A binder at this site must cover aromatic and aliphatic side chains while accommodating the charged and polar groups around them. Burying the first kind is favorable, whereas burying the second is costly unless their hydrogen bonds to water are replaced. The target is a nuclear transport factor 2 family protein from Sphaerotilaceae, and the binder is a nanobody, numbered sequentially along its chain.

Target sequence: MKRRQMLAASPLLASASTAFADPAHAPLVATALDYIEGWYSGDAARMERALHPDLAKRVLKRLPDGRRRVEHIGALGLVQATRSRAGQQPEAARREVKVLDVFRGAASLRVDAEQWIDYLQLSETEPGRWQIVNVLWEPRQ

Starting binder: QVQLVETGGGLVQPGGSLRLSCTASGFTFKYADMTWYRQAPGKQRELVAVIFFFGDITNYTDSVRGRFTISRDNTKNMVYLQMNSLKPEDTAVYYCNVSGSNSWGQGTQVTVSS

Predicted structure:
């Protein structure tokens, strides 16, 4: 324990505790990583355990006439799409996770992917287990 | 396995147009995010445009936004790049790819000369 305490107690680094290192957020981050790393690796099992069965993933699509339409996909479709990606992912793809807010059994997270940003809403479906219920995403500019 | 064949390149004058085509096989095309890249001599390959499988959402690098249009036809396993208002700076070999793949086609040369 002393070795770990000394590293954590390094003068400025010990005082720089961030949301990424918060132990209370670890289950939230683990779910978000199952989602984004599952996608990148084509790991349908990781994707399936990250998603609530009633997941809605949405994006606003700009139509040629300037109108906008919400496109959506459910959990089954996203798991199937993930399975089809096996063996095609770059290992270095961006997957930064930020916990934006947590209130009781609800949480908001952001995932910075290589070519898009995901906003996730998670629900604690069992003690210590979080699943993604909503995703709103936007391609990077 | 993954096979990509790019066609439609050529020599055009500044301000001209070209349409590139990419025929894809060896993966489930309808679930794939498809990307066009380009590589000019002596430069690194750079992203030009992406079309995501979900909702056919598109994005472009800033230098081509408003001039180039990516599209796809899932019934033919094809992705396209319509290039308008071409500039000498667009001169490059153009490649399509499925996002995350290290398999590359031969590419198609686009030359914009004054």
């Amino acid at each position: 324990m002393k070795r770990r305490q000394m590293l954590a107690a390094s003068p400025l680094l010990a005082s720089a505790s961030t949301a990424f290192a918060d132990p209370a957020h670890a289950p939230l981050v683990a779910t978000a990583l199952d989602y984004i790393e599952g996608w990148y690796s084509g790991d349908a099992a990781r994707m399936e355990r990250a998603l609530h069965p009633d997941l809605a993933k949405r994006v606003l699509k700009r139509l040629p006439d300037g109108r906008r339409r919400v496109e959506h996909i459910g959990a089954l479709g996203l798991v199937q799409a993930t399975r089809s990606r096996a063996g095609q992912q770059p290992e270095a793809a961006r997957r930064e996770v930020k916990v934006l807010d947590v209130f009781r059994g609800a949480a908001s997270l952001r995932v910075d992917a290589e070519q898009w940003i995901d906003y996730l809403q998670l629900s604690e479906t069992e003690p210590g287990r979080w699943q993604i219920v909503n995703v709103l995403w936007e391609p990077r500019q | 396995q993954v096979q990509l064949v790019e066609t439609g390149g050529g020599l055009v004058q500044p301000g001209g147009s070209l349409r590139l085509s990419c025929t894809a096989s060896g993966f489930t095309f309808k679930y794939a995010d498809m990307t066009w890249y380009r590589q000019a001599p002596g430069k690194q390959r750079e992203l030009v445009a992406v079309i995501f499988f979900f909702g056919d959402i598109t994005n472009y690098t800033d230098s081509v936004r408003g001039r180039f249009t990516i599209s796809r036809d899932n019934t033919k396993n094809m992705v396209y790049l319509q290039m308008n208002s071409l500039k000498p700076e667009d001169t490059a070999v153009y490649y399509c790819n499925v996002s995350g793949s290290n398999s590359w086609g031969q590419g198609t040369q686009v030359t914009v000369s004054s």

All structures and binding outcomes here are predictions, with no experimental measurement behind them. Each variant is made from, and compared with, the baseline, meaning the best design so far. Edited positions always belong to the binder.

## Variant 1

With F to I at position 52 and G to D at position 55, the binder is predicted to fall far short of the baseline. In CDR2, F52 lies against the target's W116, W137 and P139, and the G55 backbone hydrogen-bonds to target K61. The variant cannot be placed reliably, so its contacts are unknown, but isoleucine may be a poor substitute for a flat ring beside tryptophans.

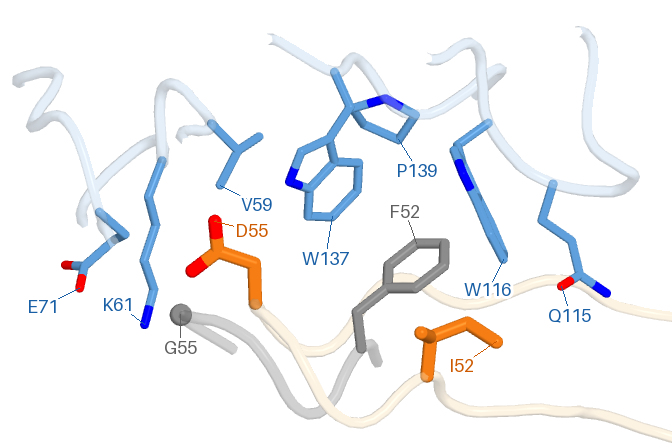
F to I at position 52 and G to D at position 55 near target K61, W116 and W137, with old side chains gray, new ones orange and target residues blue. The close-ups each come from a single predicted structure, whose polar contacts are dashed; only those that persist from model to model count as bonds in the text.

## Variant 2

The predicted consequence of F to Y at position 52 and G to I at position 55 is greatly weakened binding. No dependable binding geometry emerges. Tyrosine keeps the ring but brings a hydroxyl toward the target's tryptophans, while isoleucine may crowd the backbone bond to target K61.

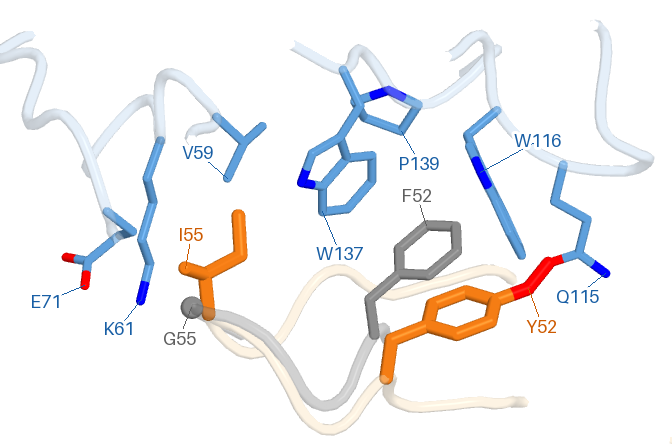
F to Y at position 52 and G to I at position 55, with target K61, E71 and W137.

## Variant 3

Predicted affinity with D to S at position 33 and F to S at position 54 is severely compromised. D33 only grazes target W39, but F54 rests on the target's strands at K57, R58, V59, E71, H72, I73 and W137. The variant's placement is uncertain, and losing that broad ring contact is the likelier cause.

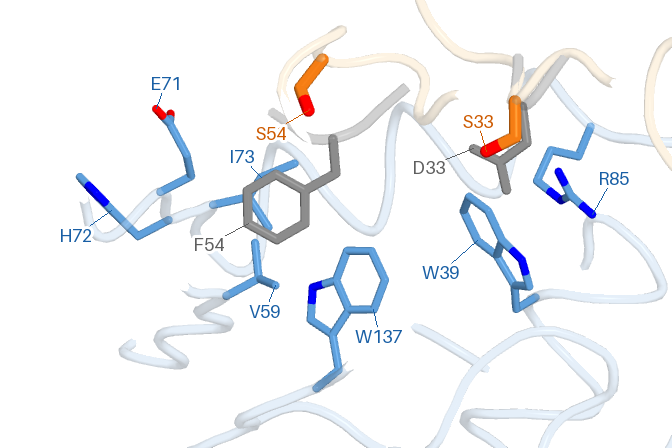
D to S at position 33 and F to S at position 54, overlaid on the baseline pose with target W39, V59 and I73.

## Variant 4

Carrying N to F at position 59 and S to N at position 101, the binder is expected to attach far less firmly. N59 lies against target P139 and hydrogen-bonds to the R140 backbone, while S101 in CDR3 brushes target Q88. The new contacts are unresolved, but a phenylalanine side chain cannot make that bond.

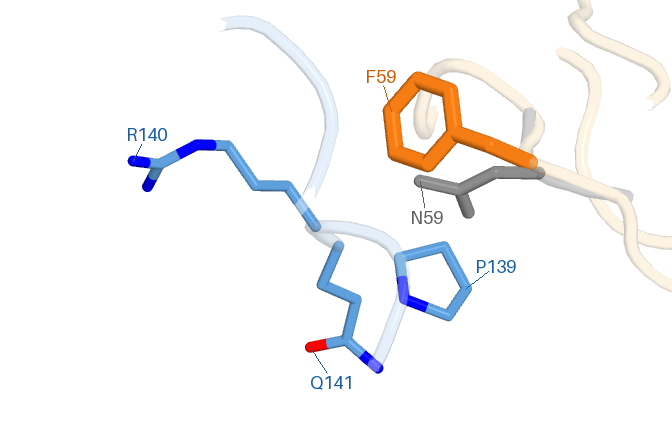
N to F at position 59, overlaid on the baseline pose with target P139, R140 and Q141.

## Variant 5

Relative to the baseline, F to V at position 52 and G to Q at position 55 make a much poorer predicted binder. It finds no clear seat on the target. Valine probably covers less of the target's W116, W137 and P139 than the ring does, although the glutamine near K61 may share the blame.

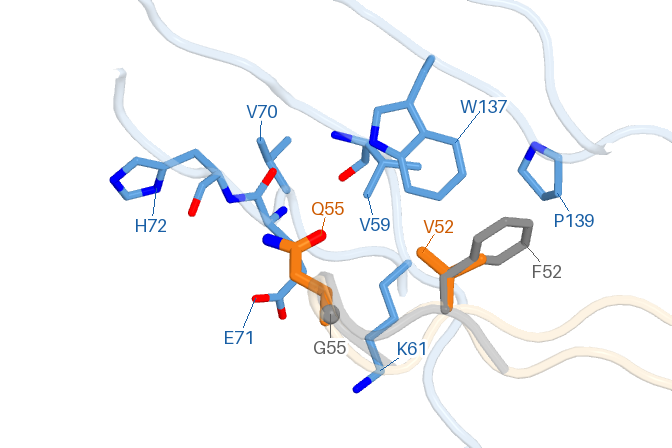
F to V at position 52 and G to Q at position 55, overlaid on the baseline pose with target K61, E71 and W137.

## Variant 6

With F to G at position 52 and G to R at position 100, modelled binding trails the baseline by a wide margin. Glycine removes the ring from the target's tryptophans, and arginine adds bulk and charge where G100 just meets target Q88 and Q89. Without a trustworthy complex, either explanation stays open.

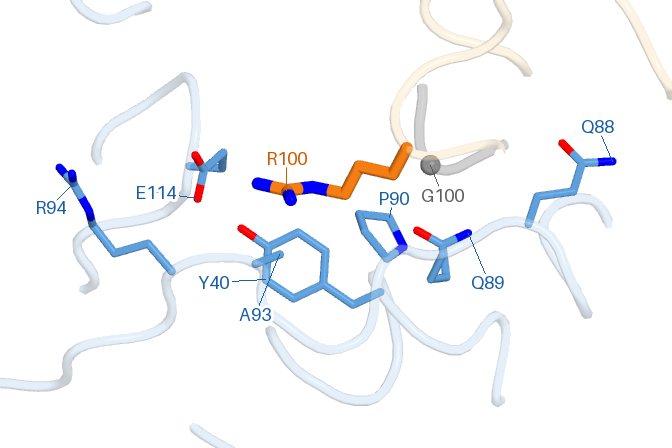
G to R at position 100, overlaid on the baseline pose with target Q88, Q89 and P90.

## Variant 7

The computed consequence of Y to N at position 31 and F to L at position 54 is much weaker binding. Y31 in CDR1 covers the target helix at Q80, A81 and S84. The variant's orientation is unclear, but asparagine offers less surface there, and leucine may not spread across the strands as F54 does.

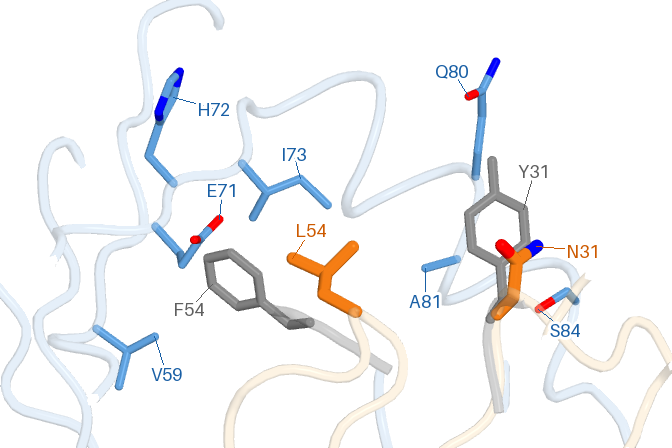
Y to N at position 31 and F to L at position 54, overlaid on the baseline pose with target V59, I73 and Q80.

## Variant 8

Expected affinity with Y to I at position 31 and S to H at position 101 is sharply reduced. No reliable arrangement is found. Since S101 hardly reaches the target, losing the Y31 ring from the helix is a plausible cause, though histidine's bulk could also interfere.

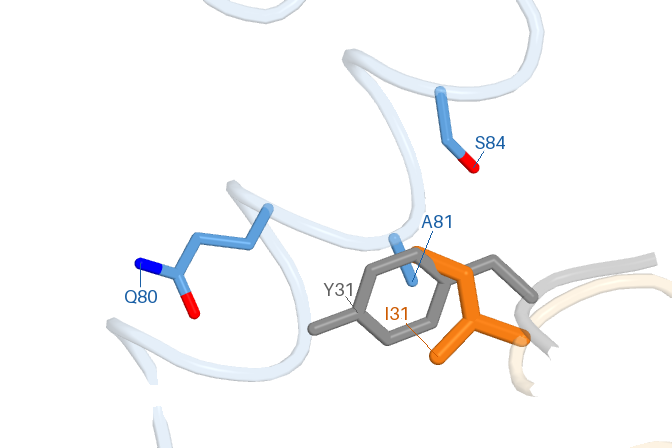
Y to I at position 31, with target Q80, A81 and S84.

## Variant 9

Carrying Y to F at position 31 and F to Y at position 53, the binder is predicted to attach less firmly. Both rings survive, yet the docking is uncertain. A hydroxyl leaves the neighborhood of target Q80, and another appears where F53 meets the largely nonpolar W39, I73 and A81 of the target. Either change could mismatch polarity.

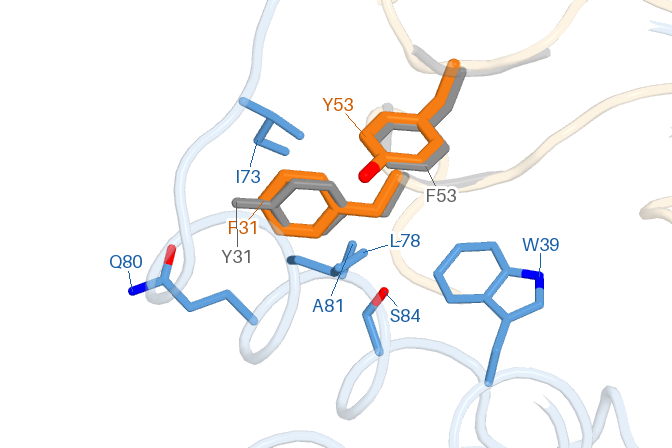
Y to F at position 31 and F to Y at position 53, with target W39, I73 and Q80.

## Variant 10

Relative to the baseline, N to E at position 59 and S to Q at position 99 give a far poorer predicted binder. Its contacts cannot be assigned. Glutamate lacks asparagine's hydrogen-bond donor, which may matter at the target's R140 backbone, and glutamine may be too large where S99 skims target R85 and Q88.

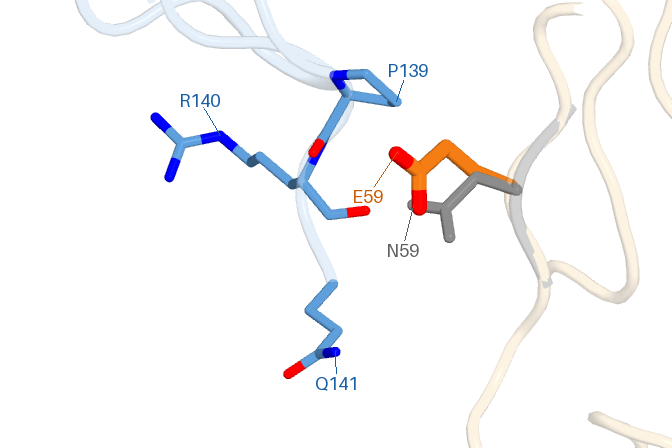
N to E at position 59, overlaid on the baseline pose with target P139, R140 and Q141.

## Variant 11

With F to W at position 52 and F to L at position 53, the binder greatly underperforms the baseline in predicted binding. Both residues stay hydrophobic, yet no convincing complex forms. Shape may therefore matter, with tryptophan too large beside target W116 and W137, or leucine fitting poorly against W39 and I73.

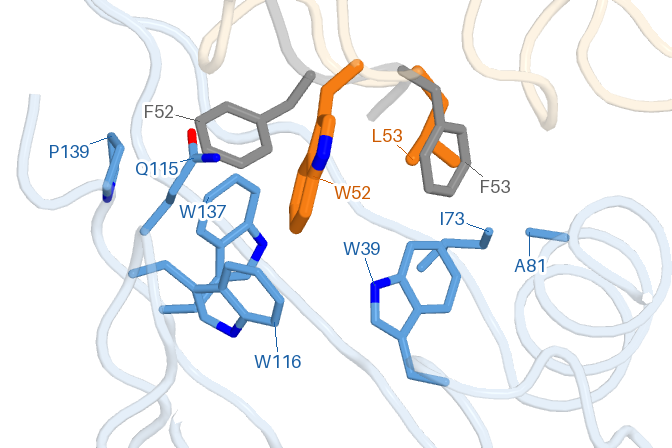
F to W at position 52 and F to L at position 53, with target W39, W116 and W137.

## Variant 12

The expected consequence of F to L at position 53 and N to Y at position 59 is a steep loss of binding. The variant's position on the target is doubtful. It gives up both the ring against target W39 and the amide bonded to R140, and their effects cannot be separated.

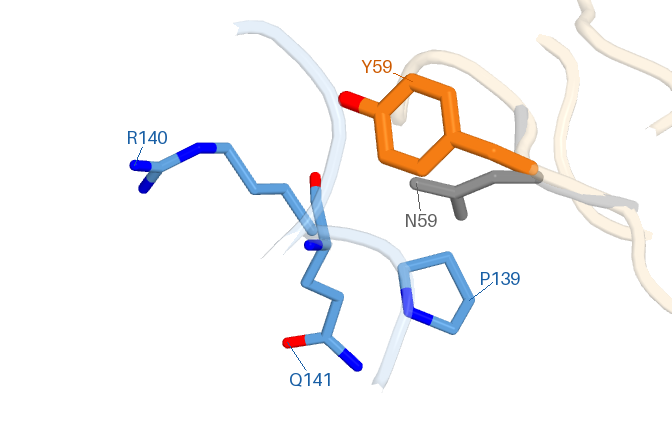
N to Y at position 59, overlaid on the baseline pose with target P139, R140 and Q141.

## Variant 13

Predicted affinity with A to N at position 32 and S to G at position 99 is improved. A32 has no lasting target contact, whereas N32 hydrogen-bonds to the backbone of target S84 and A86 and lies against R85 and A86. In place of serine's faint contacts, the G99 backbone bonds to target R85 and Q89. The binder's F27 and V98 also settle on target A86.

An amide suits exposed backbone, and glycine may let the two loops approach more closely, though neither edit is tested alone. Both carry forward into the new baseline.

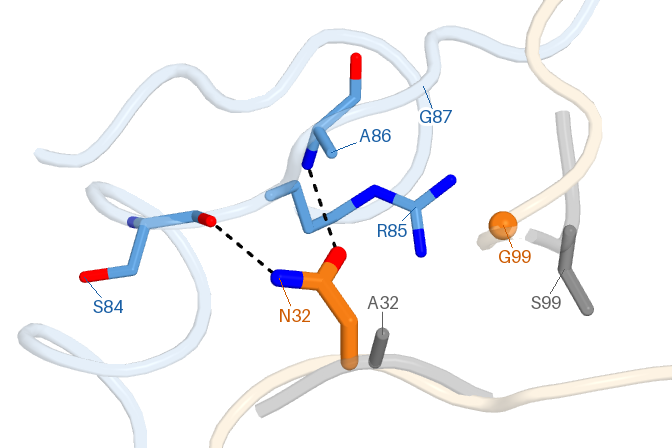
A to N at position 32 and S to G at position 99, with target S84, R85, A86 and G87.

## Variant 14

Carrying G to A at position 55 and S to T at position 101, the binder is expected to attach more firmly. A55 keeps the backbone bond to target K61 and adds contact with E71. T101 rests on target A86 and G87, which S101 only brushes in the baseline, and the binder's Y31 gains a hydrogen bond to target Q80.

Each edit adds just a methyl group, plausibly filling a small gap without crowding. The credit belongs to the pair, and both join the baseline.

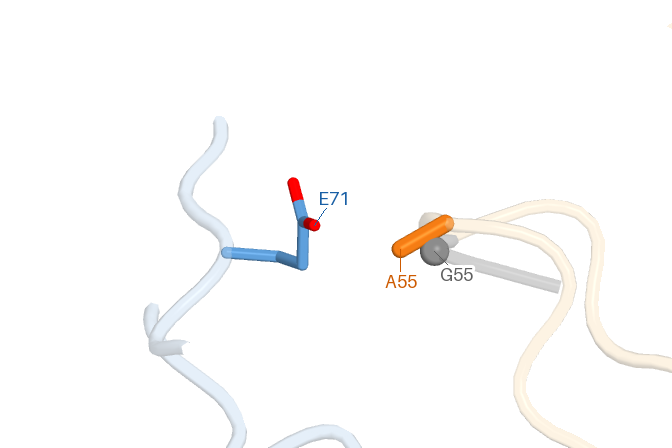
G to A at position 55, with target E71.

## Variant 15

Relative to the baseline, F to Y at position 52 and F to Y at position 53 make a much poorer predicted binder. Y52 still lies on the target's W116, W137 and P139, and now hydrogen-bonds to the backbone of Q115, which F52 simply rests against. Y53 retains target W39, I73 and A81. These contacts do not explain the loss, though burying a hydroxyl without a partner at position 53 might.

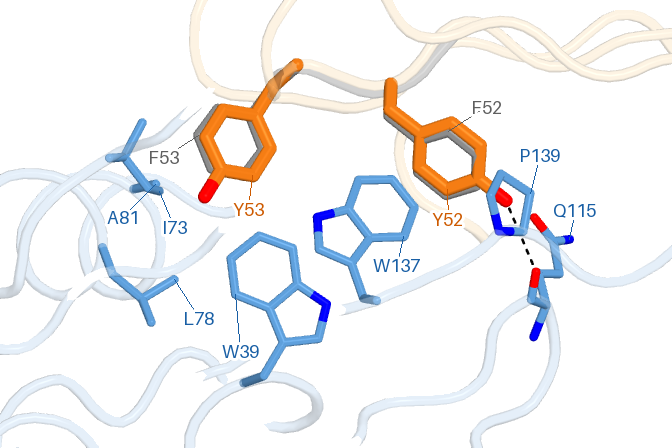
F to Y at positions 52 and 53, with target W39, I73, Q115 and W137.

## Variant 16

With F to I at position 53 and N to A at position 59, computed binding falls well below the baseline. No credible placement remains. Isoleucine may fit target W39, I73 and A81 less well than a ring, and alanine has no side-chain group to bond with the R140 backbone.

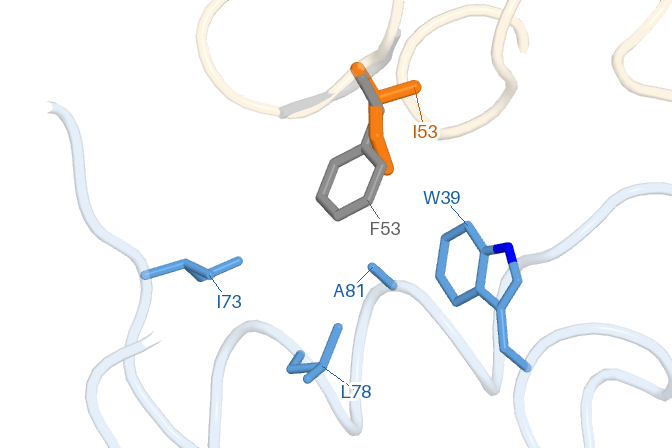
F to I at position 53, with target W39, I73, L78 and A81.

## Variant 17

The predicted consequence of F to P at position 27 and D to E at position 56 is weakened binding. P27 loses phenylalanine's contact with target A86, and E56 loses aspartate's light touch on K61. The binder's N32 gives up its bond to target S84 and its contact with R85, and Y31 its bond to Q80. New hydrogen bonds from N32 to target Q88 and between the backbones of G100 and target E91, along with T101 contact on Q88, apparently do not compensate. Proline may be reshaping CDR1.

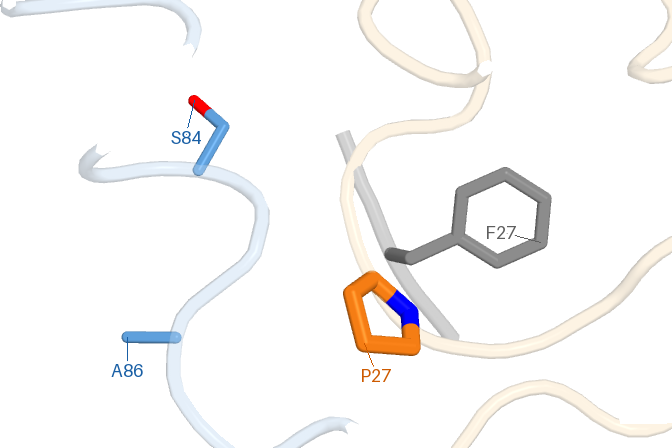
F to P at position 27, with target S84 and A86.

## What the target asks of a binder

The best design is variant 14, combining A to N at position 32, G to A at position 55, S to G at position 99 and S to T at position 101. Its interface is modelled with confidence, and it is predicted to bind far better than the starting design.

Final binder: QVQLVETGGGLVQPGGSLRLSCTASGFTFKYNDMTWYRQAPGKQRELVAVIFFFADITNYTDSVRGRFTISRDNTKNMVYLQMNSLKPEDTAVYYCNVGGTNSWGQGTQVTVSS

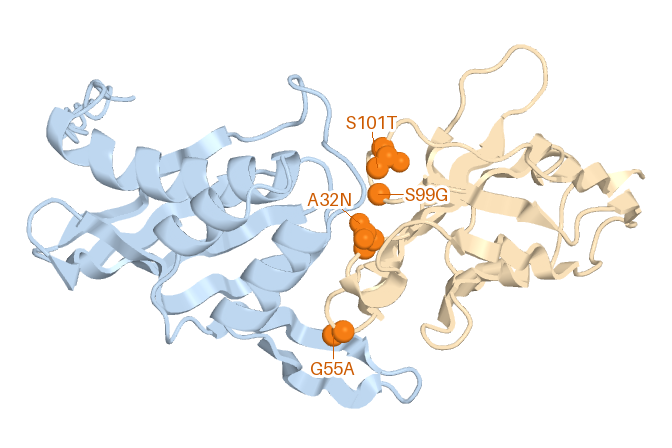
The final complex, with the target pale blue, the binder pale orange and side chains that differ from the start as orange spheres.

The predictions favor an aromatic core in CDR2, with F52 on the target's tryptophans and P139, F53 on W39, I73 and A81, and F54 across the strands, supported by I57. Around it they favor polar groups with partners: the binder's Y31 at target Q80, N32 at the S84 and A86 backbone, and N59 at the R140 backbone. Small residues suit positions 55, 99 and 101, while F27 and V98 add nonpolar contact with target A86.

The predictions disfavor replacing the core phenylalanines, even with other aromatics, as well as giving up Y31 or N59, putting proline at position 27, or placing larger side chains at the small positions. Because every variant pairs two edits, these preferences are inferred from combinations and remain tentative for any single position.